# Side-chain substitutions in a minibinder against EpsIG

Target, EpsIG, a putative glycosyltransferase from Bacteroidales: MIFSGFGNAPAHMSFDRMAEAVDEFAKISEEEVLVQTGHTQYQFKYARTVKFMEHEELLETIKKASLVILQGGWGTIAESVDLGKKVISIPRRVGQECNHPQEEVVRHLEKMGCLIGCYDEKQLPMMVEKSRTFIPKQLPKGSAKKLLTEFFDSL

Starting minibinder, 68 residues: MRIDVLDFIPENVGDAIMIIYPSPEKIDENISKLKFYRMIAEEEGDEEIIRMLDRLIRILEEERRRNQ

Computed backbone of the complex, before any changes:
Amino acid sequence: MIFSGFGNAPAHMSFDRMAEAVDEFAKISEEEVLVQTGHTQYQFKYARTVKFMEHEELLETIKKASLVILQGGWGTIAESVDLGKKVISIPRRVGQECNHPQEEVVRHLEKMGCLIGCYDEKQLPMMVEKSRTFIPKQLPKGSAKKLLTEFFDSL
Amino acid sequence: MRIDVLDFIPENVGDAIMIIYPSPEKIDENISKLKFYRMIAEEEGDEEIIRMLDRLIRILEEERRRNQ
């Protein structure tokens, strides 16, 4: 099955363009699509939905998934990549969707080979096809302090 | 020379000056790296590193704006 997660963003930040894209993909997908909707307001027609999961249940769900489709938040991305999962990330845009830009970080993670970025949600089926041969690299190891020190040393 | 960068106390202080004037071609890449490290620092709760990263990001974003 394919898992898609929307995080805990409040209802006024409902990520409807991603929700619609995931649901339209679920219509044509041979695998079942399970969505953790959180506070997302979109009315899903084709995907199976749950509102929230306990953290252990979420990790078990991600472990079973063949593909993980996430919004641009760090927590679930990090957990999924650390489990060796193929991740497609659709970053939120500043405004109604979030308070901080997600695109720059998602592009960086993609450049490192850790995930596939999806910057136009209409391309989601193409990104799913791309994921079939994608082999994710591990996230950088170490603390933020260590990574920042290495950044200075690399200049 | 930018005074704000000199207020940082990284473990390798000698490299702080190179951050002030990164290659103009790498400004976007460096901003993206620092923002990623900030996300990690937030998860760790490392307020000192968060403050350092916020200052570095601000300096680079201002430099990017001036070069547009």

The site includes the target's helical residues Trp74, Ala78, Asp82, Glu104 and Val105, loops around His100 and Gly142, and a C-terminal helix carrying Leu147, Leu148, Phe151 and Phe152. All structures and binding outcomes here were computed, and none was measured. The starting binder had no reliable docking position. Each step made substitutions in the binder and compared the result with the best design so far.

## Step 1: Met18→Trp + Glu44→Ala

This pair came out behind in the prediction and was dropped. It enlarged a side chain in the binder's helix 1 and removed a negative charge from helix 2. Neither version docked convincingly, so contacts cannot explain the decline.

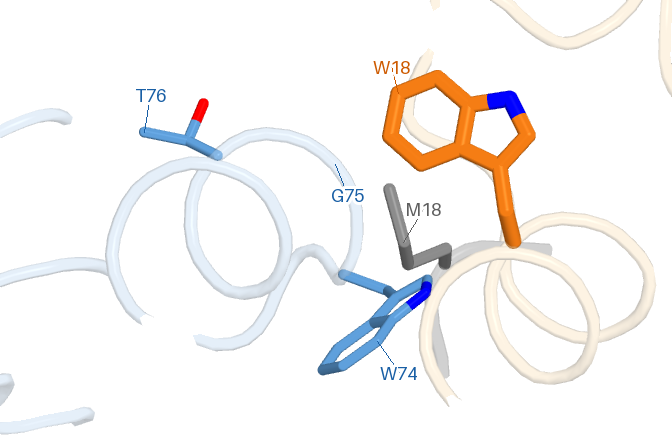
Met18→Trp near target Trp74, Gly75 and Thr76, with the old binder overlaid on the new pose; in close-ups, old side chains are gray, new ones orange and target residues blue. In every panel, a dashed line is a polar contact in that particular model; only those that persist from model to model count as bonds in the text.

## Step 2: Ile19→Ala + Lys33→Arg

Computed binding went up, and both substitutions were carried forward. The binder now had a defined pose, with Arg33 in helix 2 lying against target His108 and Phe151. Arginine's flat guanidinium group can stack on rings, which may have helped. Ala19 in helix 1 made no consistent target contact, but could have acted through the fold, so neither gets sole credit.

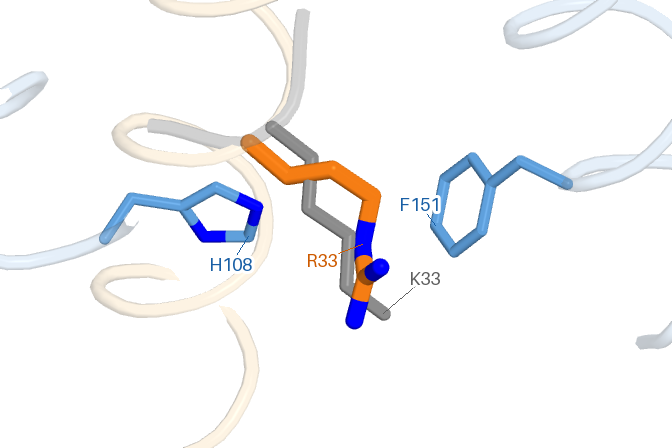
Lys33→Arg with target His108 and Phe151.

## Step 3: Leu53→His

The modelled interface deteriorated sharply, and leucine stayed. From the binder's helix 3, Leu53 had rested against target Leu148; with histidine, no dependable pose remained. A polar ring probably suits this hydrophobic contact poorly.

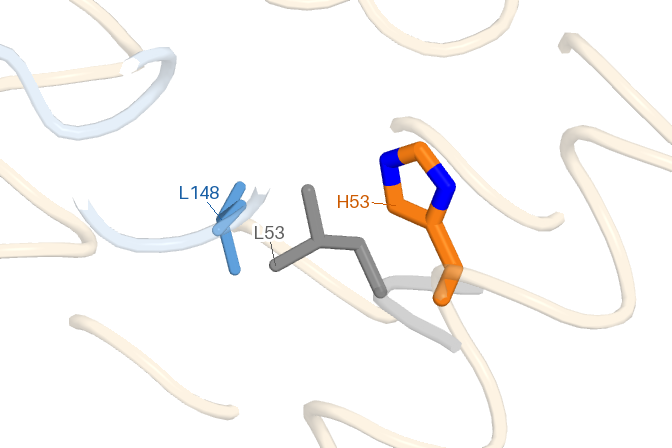
Leu53→His with target Leu148.

## Step 4: Ser32→Glu + Ile40→Thr

The variant fell far behind in the prediction and was discarded. In the binder's helix 2, Ser32 had only grazed target Glu104 and His108, while Ile40 packed against target Trp74 and Ala144. Threonine offers less hydrophobic surface, and glutamate could repel the target's Glu104. Either might explain why docking became uncertain.

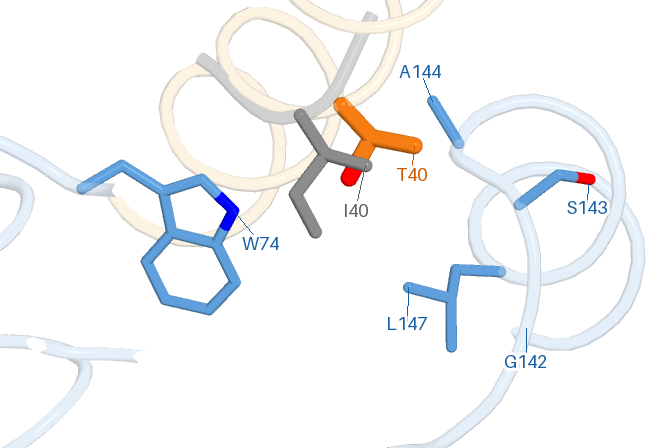
Ile40→Thr overlaid on the earlier pose, near target Trp74, Ala144 and Leu147.

## Step 5: Lys35→Arg + Ala41→Leu

Computed binding dropped steeply, so neither was kept. In helix 2, binder Lys35 had formed a salt bridge with target Glu104, and Ala41 had brushed target Ala144. The variant had no settled pose. Arginine preserves the charge, making crowding by leucine a plausible cause, though the two were never separated.

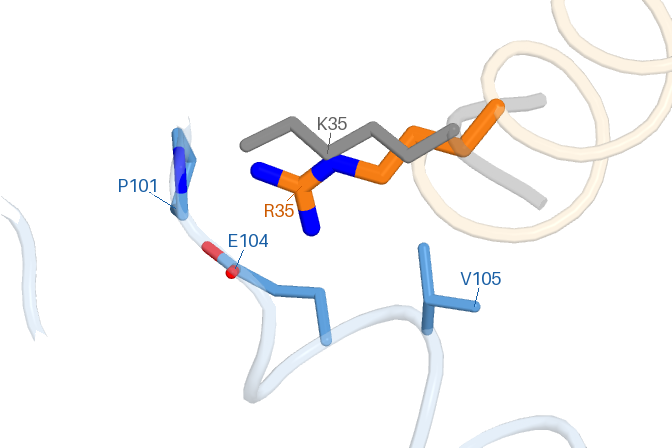
Lys35→Arg overlaid on the earlier pose, near target Pro101, Glu104 and Val105.

## Step 6: Ser32→Asn + Ile49→Lys

The prediction put this pair far behind, and it was set aside. Binder Ser32 had been marginal to the interface, whereas Ile49 in helix 3 leaned on target Lys145. Lysine there would replace a branched hydrocarbon and bring two positive charges together, possibly explaining the loss of a defined pose.

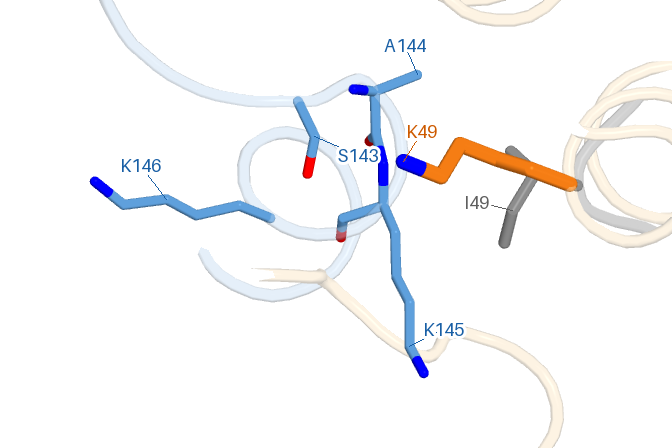
Ile49→Lys overlaid on the earlier pose, near target Ala144, Lys145 and Lys146.

## Step 7: Phe36→Ser + Leu53→Ala

A large fall in computed binding ruled this variant out. Binder Phe36 in helix 2 had nestled among target Trp74, Val105, His108, Leu109, Met112 and Pro140, while Leu53 met target Leu148. Shrinking both probably removed too much hydrophobic packing, and the binder no longer docked reliably.

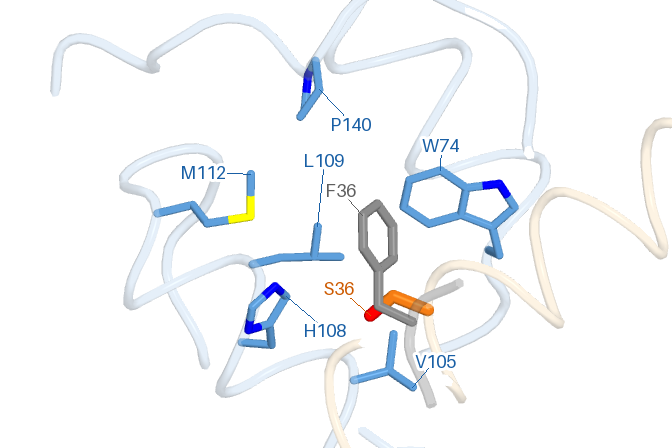
Phe36→Ser with target Trp74, Val105, His108, Leu109, Met112 and Pro140.

## Step 8: Ile49→Phe

The modelled interface deteriorated badly, and isoleucine was retained. Binder Ile49 had packed against target Lys145, but the phenylalanine variant had no trustworthy pose. Since both side chains are hydrophobic, size or shape seems to matter here. That could also apply to the long lysine of step 6.

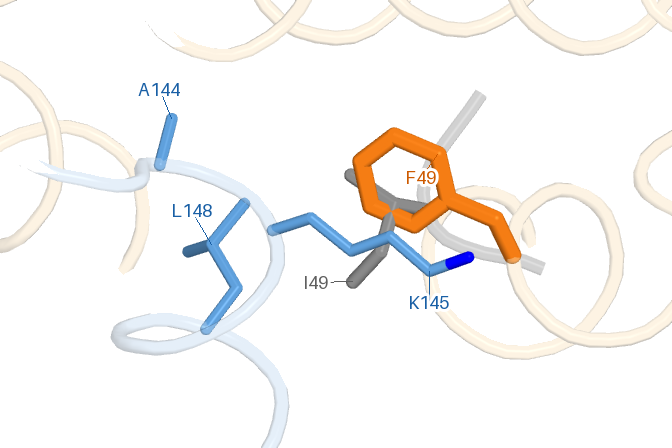
Ile49→Phe with target Ala144, Lys145 and Leu148.

## Step 9: Val5→Leu + Phe36→Lys

These substitutions came out far behind in the prediction and were abandoned. Binder Val5 in helix 1 had touched target Lys145, and Phe36 had occupied the patch around target Trp74 and Val105. Burying a charge there is likely costly, although the bulkier Leu5 may also have unsettled the pose.

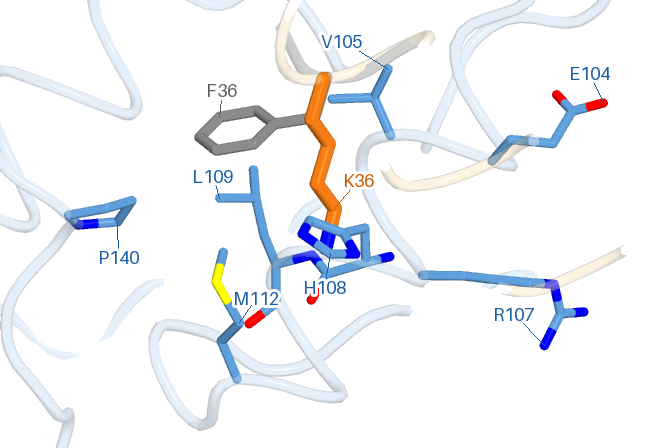
Phe36→Lys overlaid on the earlier pose, near target Val105, His108, Leu109 and Met112.

## Step 10: Glu43→Tyr

Computed binding rose greatly, making this the best design so far. Binder Glu43 in helix 2 had packed against target Trp74. Tyrosine kept that contact, reached target Ala78 and hydrogen-bonded to target Asp82. The fit makes chemical sense: a ring covers the nonpolar surface, and a hydroxyl can donate to an aspartate that glutamate would tend to repel.

Other contacts moved too. Binder Glu29 gained packing with target Val94 and Pro101 but lost its salt bridge to target Lys111, and binder Ser32 reached target Asn99. Binder Val5 and Arg33 left target Lys145 and His108, respectively. The benefit may therefore extend beyond tyrosine's own contacts.

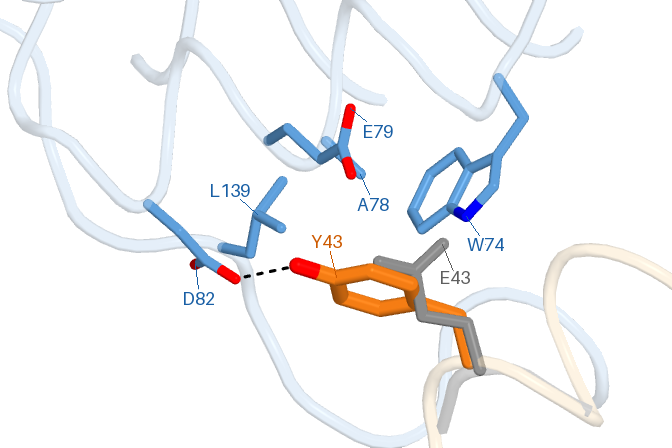
Glu43→Tyr with target Trp74, Ala78 and Asp82, the old binder overlaid on the new pose.

## Step 11: Glu29→Ile + Glu44→Gly

The modelled interface suffered a large decline, so both glutamates stayed. At opposite ends of helix 2, binder Glu29 had lain against target Val94, His100 and Pro101, and Glu44 had hydrogen-bonded to the target backbone at Gly142, Ser143 and Ala144. Glycine cannot replace those side-chain bonds and tends to destabilize helices. That could explain the uncertain docking, though Ile29 may share responsibility.

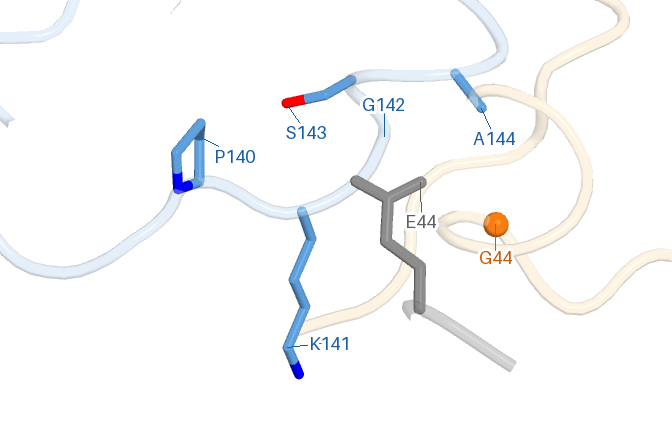
Glu44→Gly overlaid on the earlier pose, near target Gly142, Ser143 and Ala144.

## Step 12: Ser32→Asn

Computed binding was essentially unchanged, and serine stayed. Binder Ser32 had touched target Asn99 and hydrogen-bonded to target His100. Asparagine still touched Asn99 and bonded to its backbone instead, apparently an even trade. This points toward Ile49→Lys as the problem in step 6, although the pose was different then.

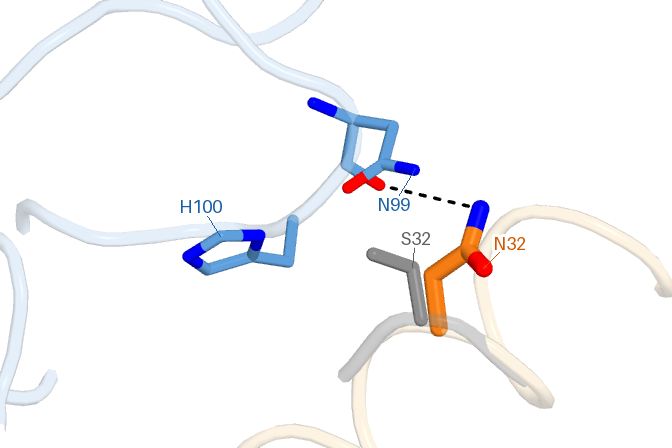
Ser32→Asn with target Asn99 and His100.

## Step 13: Ile9→Tyr + Phe36→Trp

In the prediction, this variant trailed by a wide margin and was dropped. Binder Ile9 in helix 1 had met target Phe152, while Phe36 sat among target Gly73, Trp74, His100 and Val105. Either larger side chain might have overfilled its space, leaving no stable pose. Serine, lysine and tryptophan at binder position 36 had all fared badly, but always alongside another substitution.

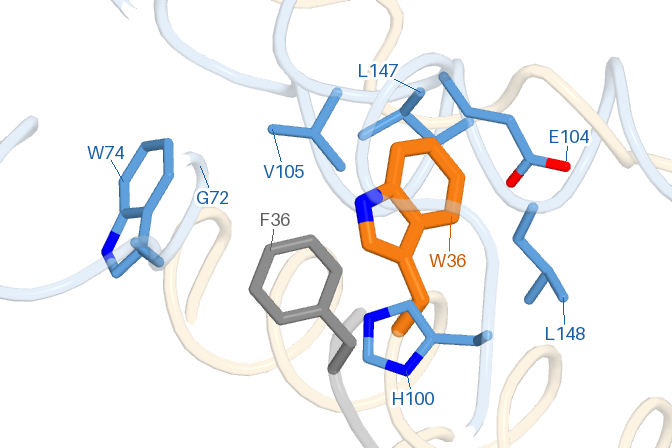
Phe36→Trp overlaid on the earlier pose, near target Trp74, His100 and Val105.

## Step 14: Asn30→Arg

The modelled interface held level, and asparagine was retained. Both side chains at this helix 2 position packed against target Phe151. Binder Tyr37 also reached that ring, while binder Glu29 lost packing with target Val94 and Pro101, and binder Arg33 with target Glu104. These changes may have offset one another.

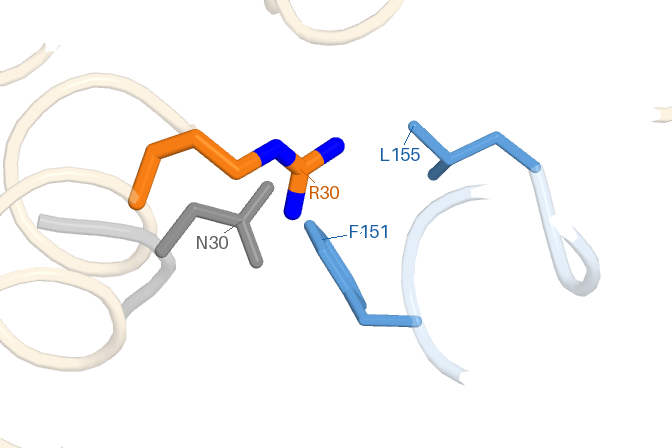
Asn30→Arg with target Phe151 and Leu155.

## Step 15: Arg33→Thr + Leu56→Ile

Computed binding went far down, and neither substitution was kept. Binder Arg33 had combined packing against target Phe151 with a salt bridge to target Glu104, which short, neutral threonine cannot reproduce. Binder Leu56 in helix 3 had contacted target Leu148 and Phe152, where isoleucine's different branching might fit poorly. Either could have cost the binder its defined pose.

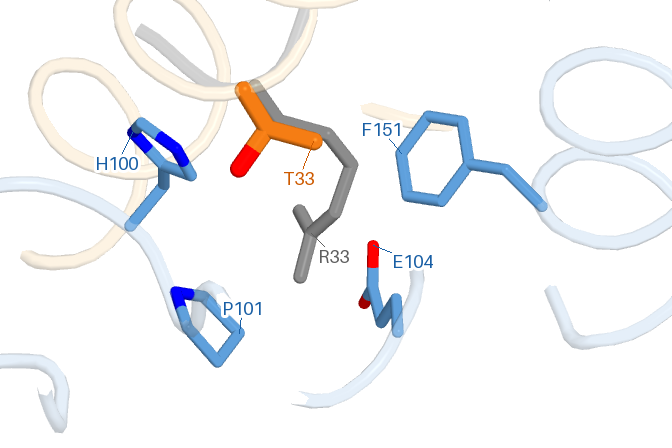
Arg33→Thr overlaid on the earlier pose, near target Glu104 and Phe151.

## Step 16: Asp4→Arg + Tyr37→Phe

This pair came out far behind in the prediction and was discarded. Binder Asp4, in a loop, had skimmed target Lys145; arginine made no lasting contact. Phenylalanine in helix 2 kept Tyr37's packing with target Leu147 and Leu148 and added Phe151, but lost the hydrogen bond to target Glu104.

The pose shifted. Binder Lys35 paired with target Glu104 and binder Phe36 returned to target His108 and Leu109, while packing with target Val94, Asn99 and Pro101 was lost. The tyrosine hydroxyl may have helped position the helix, though a charge-reversal effect cannot be excluded.

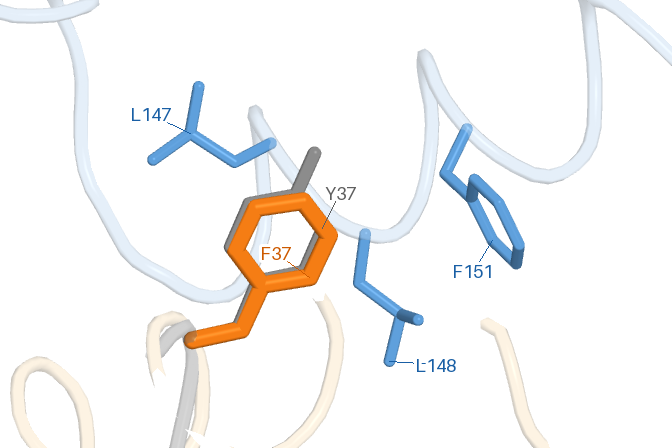
Tyr37→Phe with target Leu147, Leu148 and Phe151, the old binder overlaid on the new pose.

## What this target wants from a binder

The overall best design came from step 10 and carried Ile19→Ala + Lys33→Arg + Glu43→Tyr. It was far ahead of the start in the prediction, with a confidently modelled interface.

Final sequence: MRIDVLDFIPENVGDAIMAIYPSPEKIDENISRLKFYRMIAEYEGDEEIIRMLDRLIRILEEERRRNQ

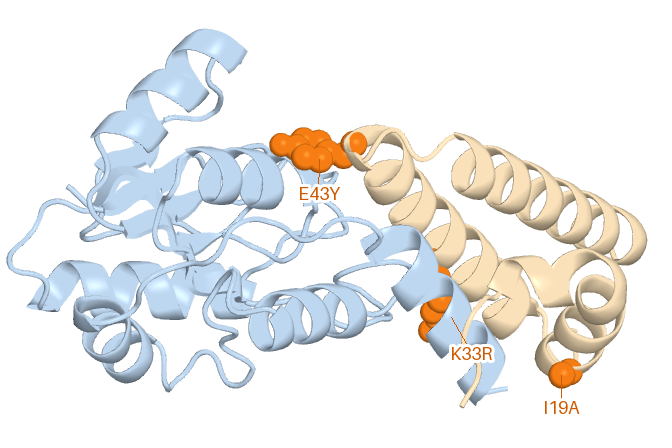
The final complex, with the target pale blue, the binder pale orange and side chains that differ from the start as orange spheres.

The predictions favor a binder whose helix 2 combines hydrophobic packing with well-placed polar groups. The clearest evidence supports tyrosine at binder position 43, covering target Trp74 and Ala78 and bonding to Asp82. Paired substitutions give less direct support for binder Phe36 and Ile40 against target Trp74 and Val105, binder Arg33 and Tyr37 engaging target Glu104, and binder Glu44 bonding to the target backbone at Gly142 to Ala144.

Along the target's C-terminal helix, the predictions favor medium-sized aliphatic side chains: binder Ile49 against Ala144 and Lys145, and binder Leu53 and Leu56 against Leu148. Binder positions 30 and 32 each tolerated another polar residue without gain. The models argue against a bulky ring at binder position 49 or histidine at 53 and, more tentatively, against shrinking, enlarging or charging the hydrophobic contacts, or removing the groups that bond to the target's Glu104 and backbone.